Researcher: The target is a phage head morphogenesis domain-containing protein.

Target sequence: MVLSRKRKRTPPKLSRQPENQYRTSLRAIAQAVGEIVSGSYDGSNDSVTEIMAALDSYSELITPWAQRVAQRFALDVNRHNEKQWRVRSQQISQELRHLVDNAPVGQVMRSIIEEQVKYIKSLPIEAANRVYDIHNQAIEAVVTGGRHEPFAQKIVRTGEVAVSRAKLIARTEMGRAEVALTQARALSIGSTGYIWRTAHDGDVRDSHQHMEGQFVEWGKPPTLDGLTGHAGTLPNCRCYCEVVIPEA

Starting nanobody sequence: EVQLVESGGGVVQPGGSLRLSCAASGFSISLLNMYWYRQAAGIERELIASILKSGSIDYVKSVKGRFTISRDNSENTMYLQMNSLRAEDTGLYYCATAVFVARSMDEIDHWGQGTLVTVSS

Predicted complex (target, then binder):
């Protein structure tokens, strides 16, 4: 997060601790999901039925853990966001820092927590659907003269797929949570929007690069490549919001 | 619905034995790390025994050699065999579970209601 300055920009110092901790937690679920699949799958319809039931039960079983992980994630992201706001507002004025210190973020925090619980609990369910879908493809392939073995290999690797999903979720949700908190704080001090800034590291998509320097209203996130969101909220987006503060 | 129901508590003389049971429903205990905690009056709950998903078993020093934790996955039930009971073993005994190894009481996912053990002459 960067507050508007006249000449010099400093990209926000992104904290990787909340993302890394969240990714570690999600990976643990993904690995447990993989163990359930690989420990029970034998190619039979019965084994797939048992796996799907086990993964459905597992999603319910992890609810208290998911709530604790989501809460820790939201609290950690907010702590880093608040620290950046205090540092940046102090560089502008002490009066702005006082306004920032009193910004209400409780409703956004609850929304972040609820959303992460849903993502965490969806990991076993997505794995179950994947196993079911691939198993049906295996049946169809055998009936039409193909072989079962390639599909069995895909099913056994469900844990690896879930781990890759967990990494993407942690990265994407870190960005989304950070921007949601920035938006809440910005709105609380009268900001109407921000200037879209890119990372300038050569990995920026053309559509995102064209946003560089554009003013974006908080109420009107752009749609880029079919996805609507603010700078930093889109998958693998390293863009950031340079918040525009109203002058007194 | 995840439920844990303890049973087997009661009044026993010092030196006696009790066997506690924790019946689980709504999930398979084979997926869980399981624990026995106890709470004496005016004291915080304390871990006394664990049996992990891996089969690894551990006890707190004060009960080691006297208590035996076990489980039967086919009955979906955990047990605590308590021998050579002492007055200081008096308290509420709780069954607890966690999907990942719990390093503190805060990391427990589900609790039972507790069963009372009283050791008195």
């Amino acid at each position: 997060m960067v507050l508007s300055r006249k000449r010099k920009r400093t990209p926000p110092k992104l904290s990787r601790q909340p993302e890394n901790q969240y990714r570690t937690s999600l990976r643990a679920i993904a690995q447990a999901v993989g163990e359930i699949v690989s420990g029970s799958y034998d190619g039979s319809n019965d084994s797939v039925t048992e796996i799907m039931a086990a993964l459905d039960s597992y999603s319910e079983l992890i609810t208290p853990w998911a709530q604790r992980v989501a809460q820790r994630f939201a609290l950690d992201v907010n702590r880093h966001n608040e620290k950046q706001w205090r540092v940046r507002s102090q560089q502008i004025s002490q009066e702005l820092r006082h306004l920032v210190d009193n910004a209400p973020v409780g409703q956004v925090m609850r929304s972040i927590i609820e959303e992460q619980v849903k993502y965490i609990k969806s990991l076993p369910i997505e794995a179950a659907n994947r196993v079911y879908d691939i198993h049906n493809q295996a049946i169809e392939a055998v009936v039409t003269g193909g072989r079962h073995e390639p599909f069995a290999q895909k099913i056994v690797r469900t844990g690896e797929v879930a781990v890759s999903r967990a990494k993407l979720i942690a990265r994407t949700e870190m960005g989304r949570a950070e921007v949601a908190l920035t938006q809440a704080r910005a709105l609380s001090i009268g900001s109407t929007g921000y200037i879209w800034r890119t990372a300038h590291d050569g990995d920026v998509r053309d559509s995102h690069q064209h946003m560089e320097g554009q003013f974006v209203e908080w109420g009107k996130p752009p749609t880029l490549d079919g996805l609507t969101g603010h700078a930093g909220t889109l998958p693998n987006c390293r863009c950031y919001c340079e918040v525009v503060i109203p002058e007194a | 619905e995840v439920q844990l129901v303890e049973s087997g508590g009661g009044v026993v003389q010092p030196g006696g034995s009790l066997r506690l049971s924790c019946a689980a429903s709504g999930f398979s205990i084979s997926l869980l790390n399981m624990y026995w905690y106890r709470q004496a009056a005016g004291i915080e709950r304390e871990l006394i025994a664990s049996i992990l998903k891996s089969g690894s078993i551990d006890y707190v020093k004060s009960v080691k050699g006297r208590f035996t934790i076990s489980r039967d996955n086919s009955e979906n039930t955990m047990y605590l065999q308590m021998n050579s009971l002492r007055a200081e073993d008096t308290g509420l005994y709780y069954c607890a579970t966690a999907v990942f190894v719990a390093r503190s009481m805060d990391e427990i996912d589900h609790w039972g209601q507790g069963t009372l053990v009283t050791v008195s002459s």

Modeller: Every structure and every verdict on binding here comes from computation, not measurement.

Researcher: What happens with glutamate in place of the binder's Leu31 and tyrosine in place of its Asp109?

Modeller: The pair is predicted to weaken binding sharply. Leu31, in CDR1, only grazes target Leu61, while Asp109, in CDR3, rests on target Pro64 and forms a salt bridge with target Arg68. The variant has no reliable pose. Losing that charge pair and putting an acid beside a hydrophobic residue could both contribute.

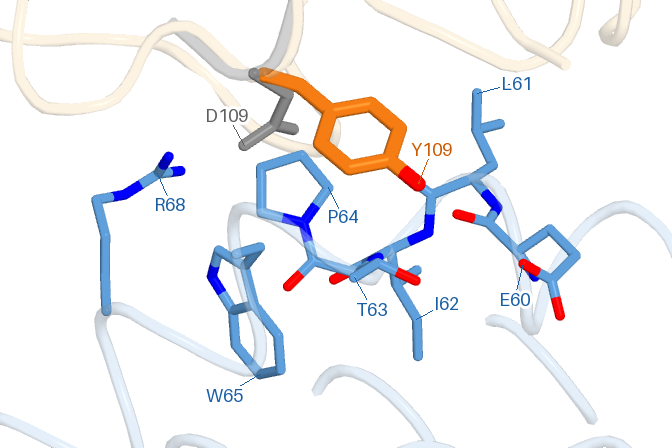
Tyrosine (orange) in place of binder Asp109 (gray), overlaid on the earlier pose, with target residues including Pro64 and Arg68 in blue. These views use one predicted model apiece and draw its polar contacts as dashes; the description keeps to bonds found in a majority of the models.

Researcher: And isoleucine in place of Leu31, alone?

Modeller: That is a predicted gain, and it becomes the baseline. Where leucine brushes target Leu61, isoleucine settles against target Tyr58. Branching closer to the backbone may present its hydrophobic surface better to that ring in this version of the loop.

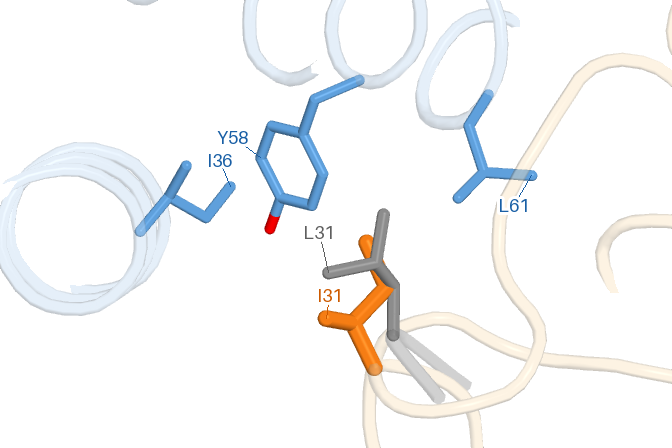
Isoleucine in place of binder Leu31, with target Ile36, Tyr58 and Leu61.

Researcher: What about tyrosine in place of Ile108?

Modeller: It is predicted to destabilize the complex severely. Ile108, in CDR3, hydrogen-bonds to target Arg68 through its backbone, and the variant cannot be placed with confidence. Tyrosine has the same backbone groups, so the contact alone doesn't explain this; the large ring may disturb the loop's shape.

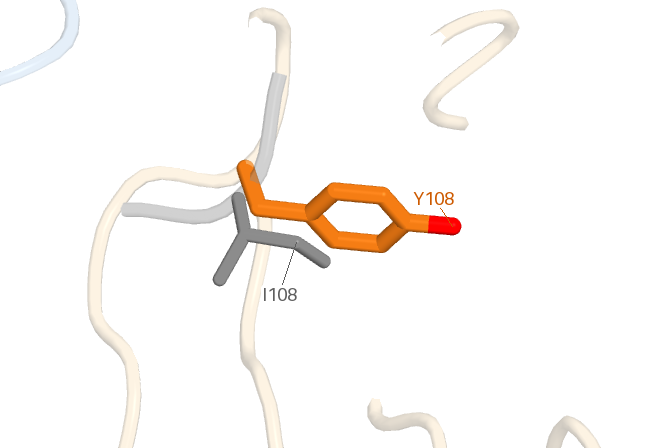
Tyrosine in place of binder Ile108, with no target residue near enough to draw.

Researcher: How does the design fare with arginine in place of Glu107 and leucine in place of Ile108?

Modeller: It underperforms badly in silico. Both original CDR3 residues make backbone hydrogen bonds to target Arg68, and no dependable pose remains. A new positive charge might repel that arginine, or leucine might shift the backbone, but the effects aren't separated.

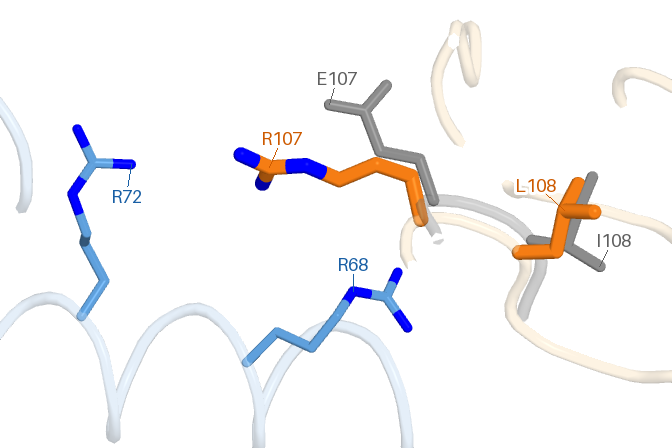
Arginine and leucine in place of binder Glu107 and Ile108, with target Arg68 and Arg72.

Researcher: What does methionine in place of Val99 do?

Modeller: It brings a large predicted loss. Val99, in CDR3, nestles among target Leu61, Ile62 and Trp65, whereas the methionine design finds no convincing fit. Both side chains are hydrophobic, so the likely problem is that methionine is too long for the space.

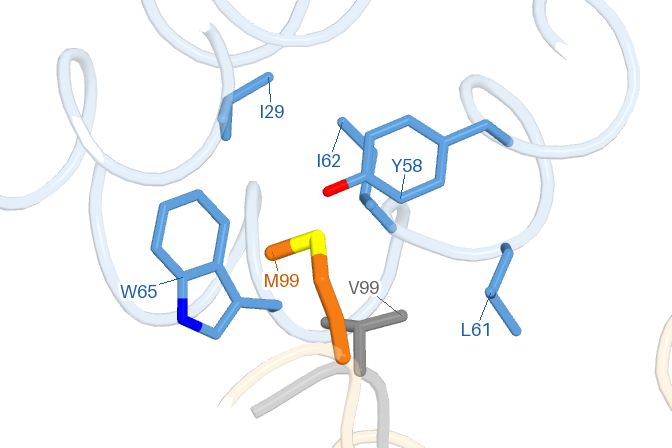
Methionine in place of binder Val99, with target Ile29, Tyr58, Leu61, Ile62 and Trp65.

Researcher: And isoleucine in place of Val99, with serine in place of Asp109?

Modeller: Binding is predicted to weaken greatly, leaving the pose uncertain. Isoleucine adds a carbon where valine already meets the target's hydrophobic patch, and neutral serine cannot reproduce the salt bridge to target Arg68. Either swap could be responsible.

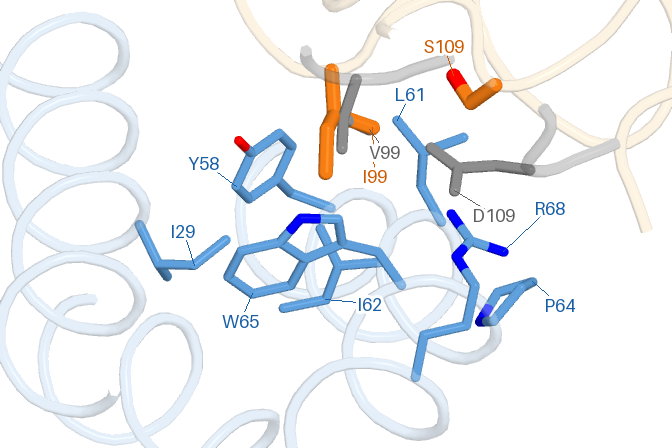
Isoleucine and serine in place of binder Val99 and Asp109, with target residues including Leu61, Pro64, Trp65 and Arg68.

Researcher: What about asparagine in place of Asp106?

Modeller: Predicted binding is essentially unchanged, so the baseline stays. Either residue at this CDR3 position only skims target Arg68, suggesting that the charge matters little here. Elsewhere, binder Val99 gains contact with target Tyr58 and loses it with target Trp65.

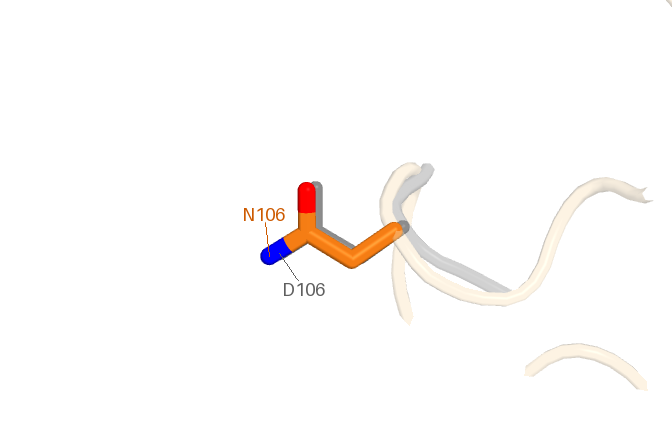
Asparagine in place of binder Asp106, with no target residue close enough to show.

Researcher: What comes of threonine in place of Gly26 and glutamate in place of Val101?

Modeller: This design outperforms the baseline in silico, and both swaps carry forward. Position 26, in CDR1, grazes target Ser57 before and after, and position 101, in CDR3, has no lasting target contact either way. The contacts don't explain the gain. Threonine might restrain a flexible loop, or glutamate might suit a position facing water.

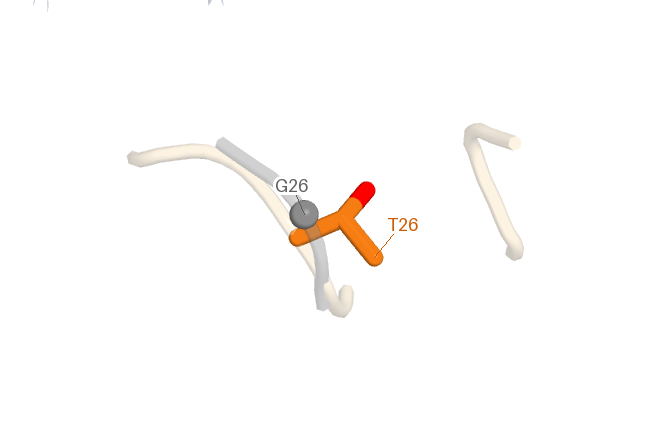
Threonine in place of binder Gly26, with no target residue within drawing range.

Researcher: How about tryptophan in place of Leu32 and glutamine in place of Glu107?

Modeller: Together they are predicted to destabilize the complex greatly. Leu32, in CDR1, lies against target Leu61, and the backbone of Glu107 bonds to target Arg68; the variant has no trustworthy pose. Tryptophan may crowd the leucine contact, while glutamine removes a negative charge near the arginine.

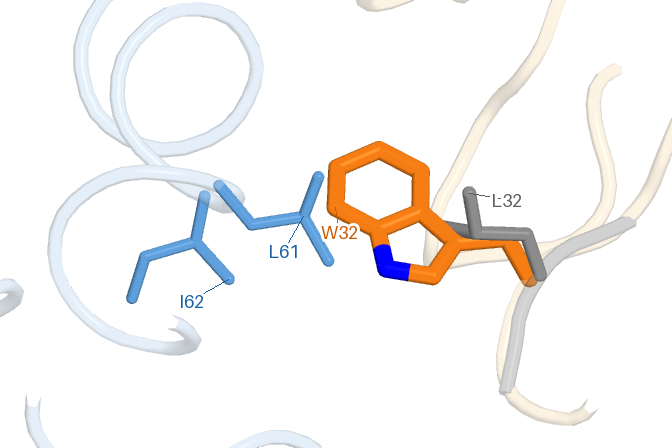
Tryptophan in place of binder Leu32, overlaid on the earlier pose, with target Leu61 and Ile62.

Researcher: And methionine in place of Phe27, with threonine in place of Asp106?

Modeller: The predicted loss is large, and the binder's placement becomes unclear. Phe27, in CDR1, leans on target Leu61, while Asp106 hardly reaches target Arg68. Flexible methionine may replace the rigid ring poorly. Although asparagine is tolerated at 106, branched threonine may not be, so neither swap can be singled out.

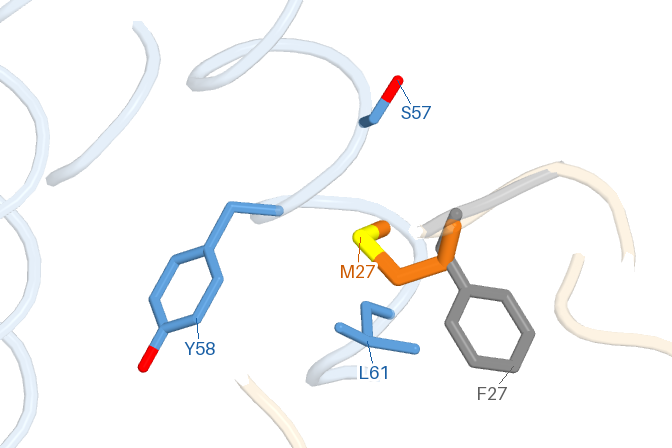
Methionine in place of binder Phe27, overlaid on the earlier pose, with target Ser57, Tyr58 and Leu61.

Researcher: What does valine in place of His110 give?

Modeller: It is predicted to weaken binding drastically. In the baseline, this CDR3 histidine hydrogen-bonds to the backbone of target Leu61 and sits against target Pro64. With valine, no credible pose emerges. Its short side chain offers neither a ring nor a hydrogen-bonding group, which plausibly costs both interactions.

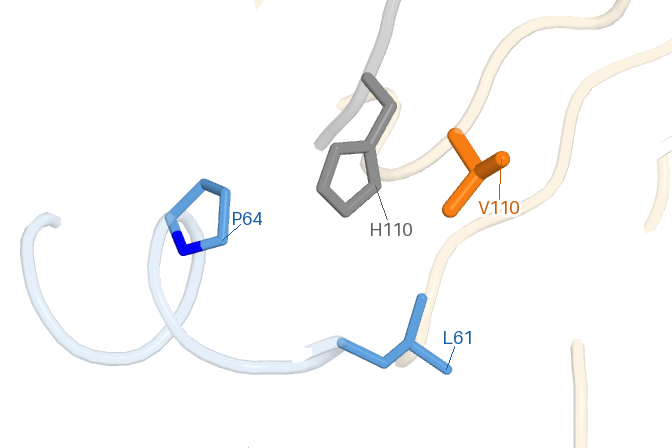
Valine in place of binder His110, with target Leu61 and Pro64.

Researcher: What about isoleucine in place of Phe27 and methionine in place of Ile31?

Modeller: That design underperforms in silico. Position 27 still meets target Leu61, while position 31 moves from target Tyr58 to target Ile36. Hydrophobic contact survives at both, so shape may be the issue: isoleucine offers less surface than phenylalanine, and methionine has more flexibility to give up.

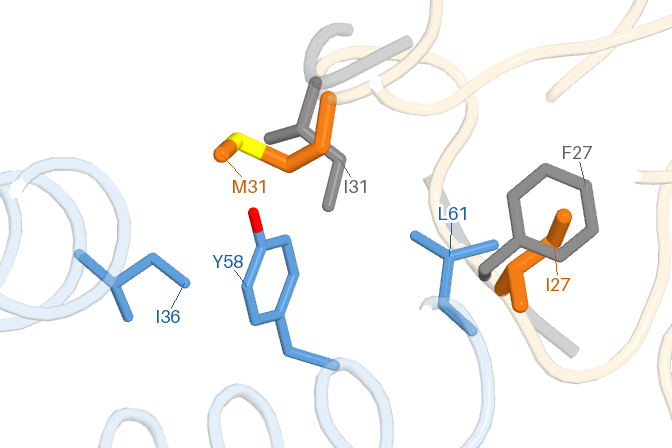
Isoleucine and methionine in place of binder Phe27 and Ile31, with target Ile36, Tyr58 and Leu61.

Researcher: And leucine in place of Ile31, with valine in place of Leu32?

Modeller: The pair is predicted to strengthen binding greatly and becomes the baseline. Position 31 trades target Tyr58 for target Ile36, Ala54 and Leu61, and Val32 keeps the contact with target Leu61. The gain comes despite the loss of a salt bridge between binder Lys53, in CDR2, and target Glu35.

The starting design also has Leu31, but there it scarcely engages the target. A smaller neighbour at 32 may let it settle deeper, although no design tests that valine swap alone.

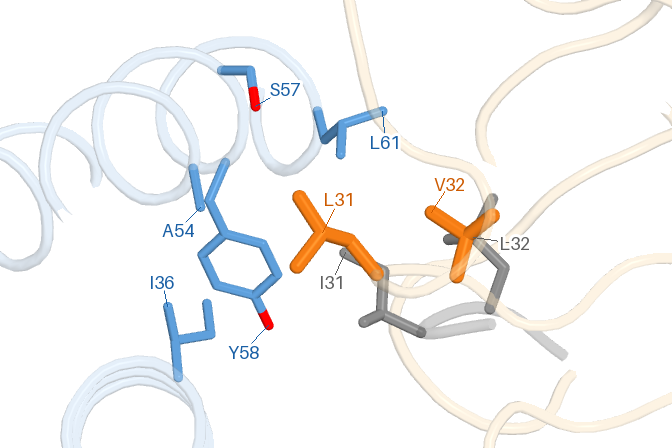
Leucine and valine in place of binder Ile31 and Leu32, with target Ile36, Ala54, Ser57, Tyr58 and Leu61.

Researcher: What happens with tyrosine in place of Val32?

Modeller: A steep predicted loss follows. Valine fits against target Leu61, but tyrosine leaves the complex without a well-defined pose. Its ring is probably too bulky, which agrees with the result for the design carrying tryptophan here.

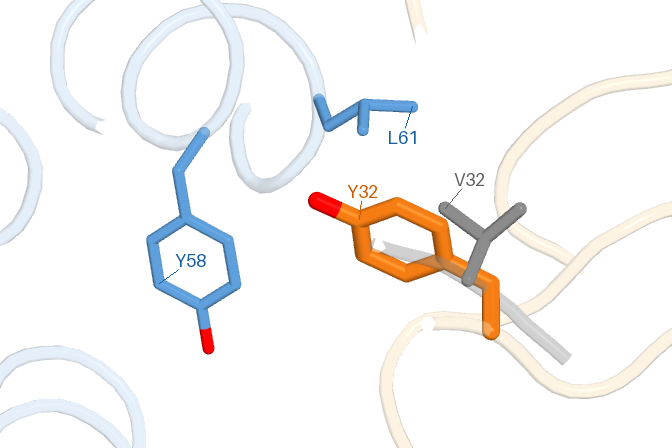
Tyrosine in place of binder Val32, with target Tyr58 and Leu61.

Researcher: How about glutamine in place of Ile108 and tyrosine in place of Asp109?

Modeller: They are predicted to destabilize the complex heavily. In this baseline Ile108 only brushes target Arg68, while Asp109 keeps its salt bridge to that residue and its contact with target Pro64. The variant's placement is unresolved. Every design replacing Asp109 fares much worse, which points to the charge pair, but each also carries another swap.

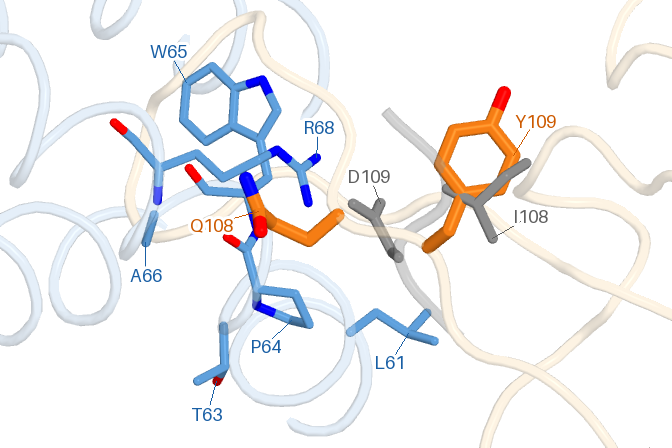
Glutamine and tyrosine in place of binder Ile108 and Asp109, overlaid on the earlier pose, with target residues including Pro64, Trp65 and Arg68.

Researcher: And alanine in place of Thr26, with tyrosine in place of Phe27?

Modeller: These swaps are predicted to weaken binding. Position 26 still skims target Ser57 and position 27 still rests on target Leu61, so the contacts give no clear reason. Tyrosine's hydroxyl may sit poorly by a hydrophobic surface, or alanine may support the loop less well.

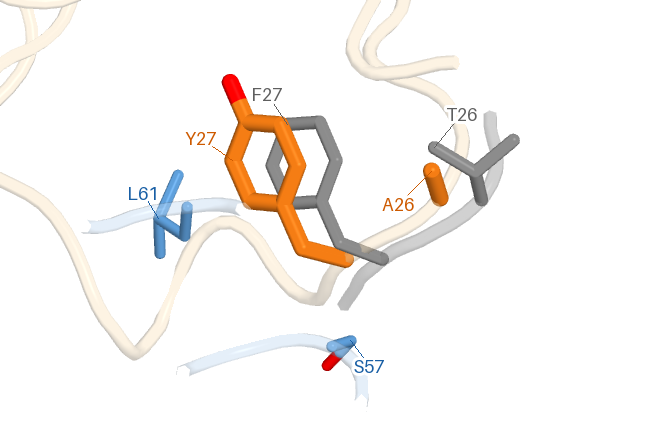
Alanine and tyrosine in place of binder Thr26 and Phe27, with target Ser57 and Leu61.

Researcher: What about methionine in place of Leu31 and tryptophan in place of Phe100?

Modeller: The design underperforms by a wide margin in silico. Met31 keeps target Leu61 and picks up target Tyr58, but gives up target Ile36 and Ala54. In CDR3, Trp100 retains phenylalanine's contacts with target Ala28 and Trp65 but loses target Ile29, and binder Val99 loses target Tyr58. Either replacement may spoil a close hydrophobic fit.

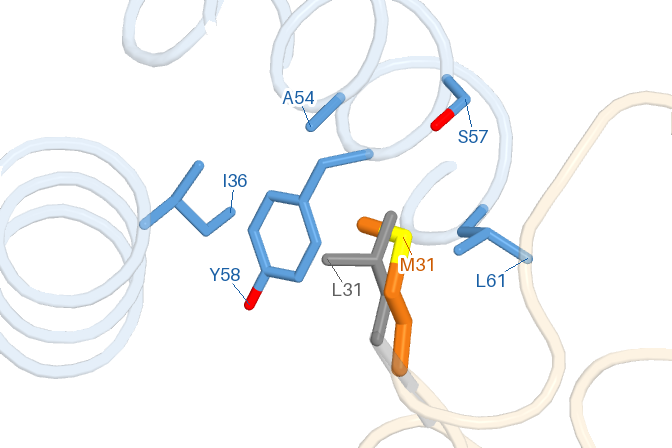
Methionine in place of binder Leu31, with target Ile36, Ala54, Ser57, Tyr58 and Leu61.

Researcher: Which design comes out best overall?

Modeller: The one with threonine in place of Gly26, valine in place of Leu32 and glutamate in place of Val101, with position 31 back at leucine. It is a large predicted gain over the start.

Its sequence: EVQLVESGGGVVQPGGSLRLSCAASTFSISLVNMYWYRQAAGIERELIASILKSGSIDYVKSVKGRFTISRDNSENTMYLQMNSLRAEDTGLYYCATAVFEARSMDEIDHWGQGTLVTVSS

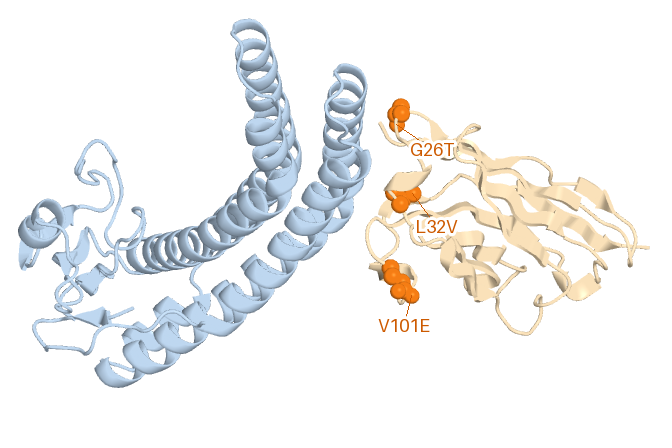
The whole final complex, with the target pale blue, the binder pale orange and side chains that differ from the start as orange spheres.

Researcher: What does this target want from a binder?

Modeller: The predictions favor closely fitted hydrophobic side chains against the target's helices. Target Leu61 is the hub, met by binder Val2 from the framework, Phe27, Leu31 and Val32 from CDR1, and Val99 and His110 from CDR3. Binder Phe100 extends the patch to target Ala28, Ile29 and Trp65. The preferred binder combination is compact valine at 32 and 99, leucine at 31 when valine is beside it, phenylalanine at 27 and 100, and histidine at 110.

Around target Arg68, they favor keeping binder Asp109 for its salt bridge, Glu107 with its backbone hydrogen bond, and Ile108 between them. Binder Thr26 and Glu101 help as a pair despite little target contact.

They disfavor large rings at binder positions 32 and 108, longer side chains at 99 and valine at 110. Designs that remove the acid at 107 or 109, replace either phenylalanine or put methionine at 31 also fare worse, though that evidence comes only from paired swaps. Across the hydrophobic patch, matching shape appears to matter more than adding bulk.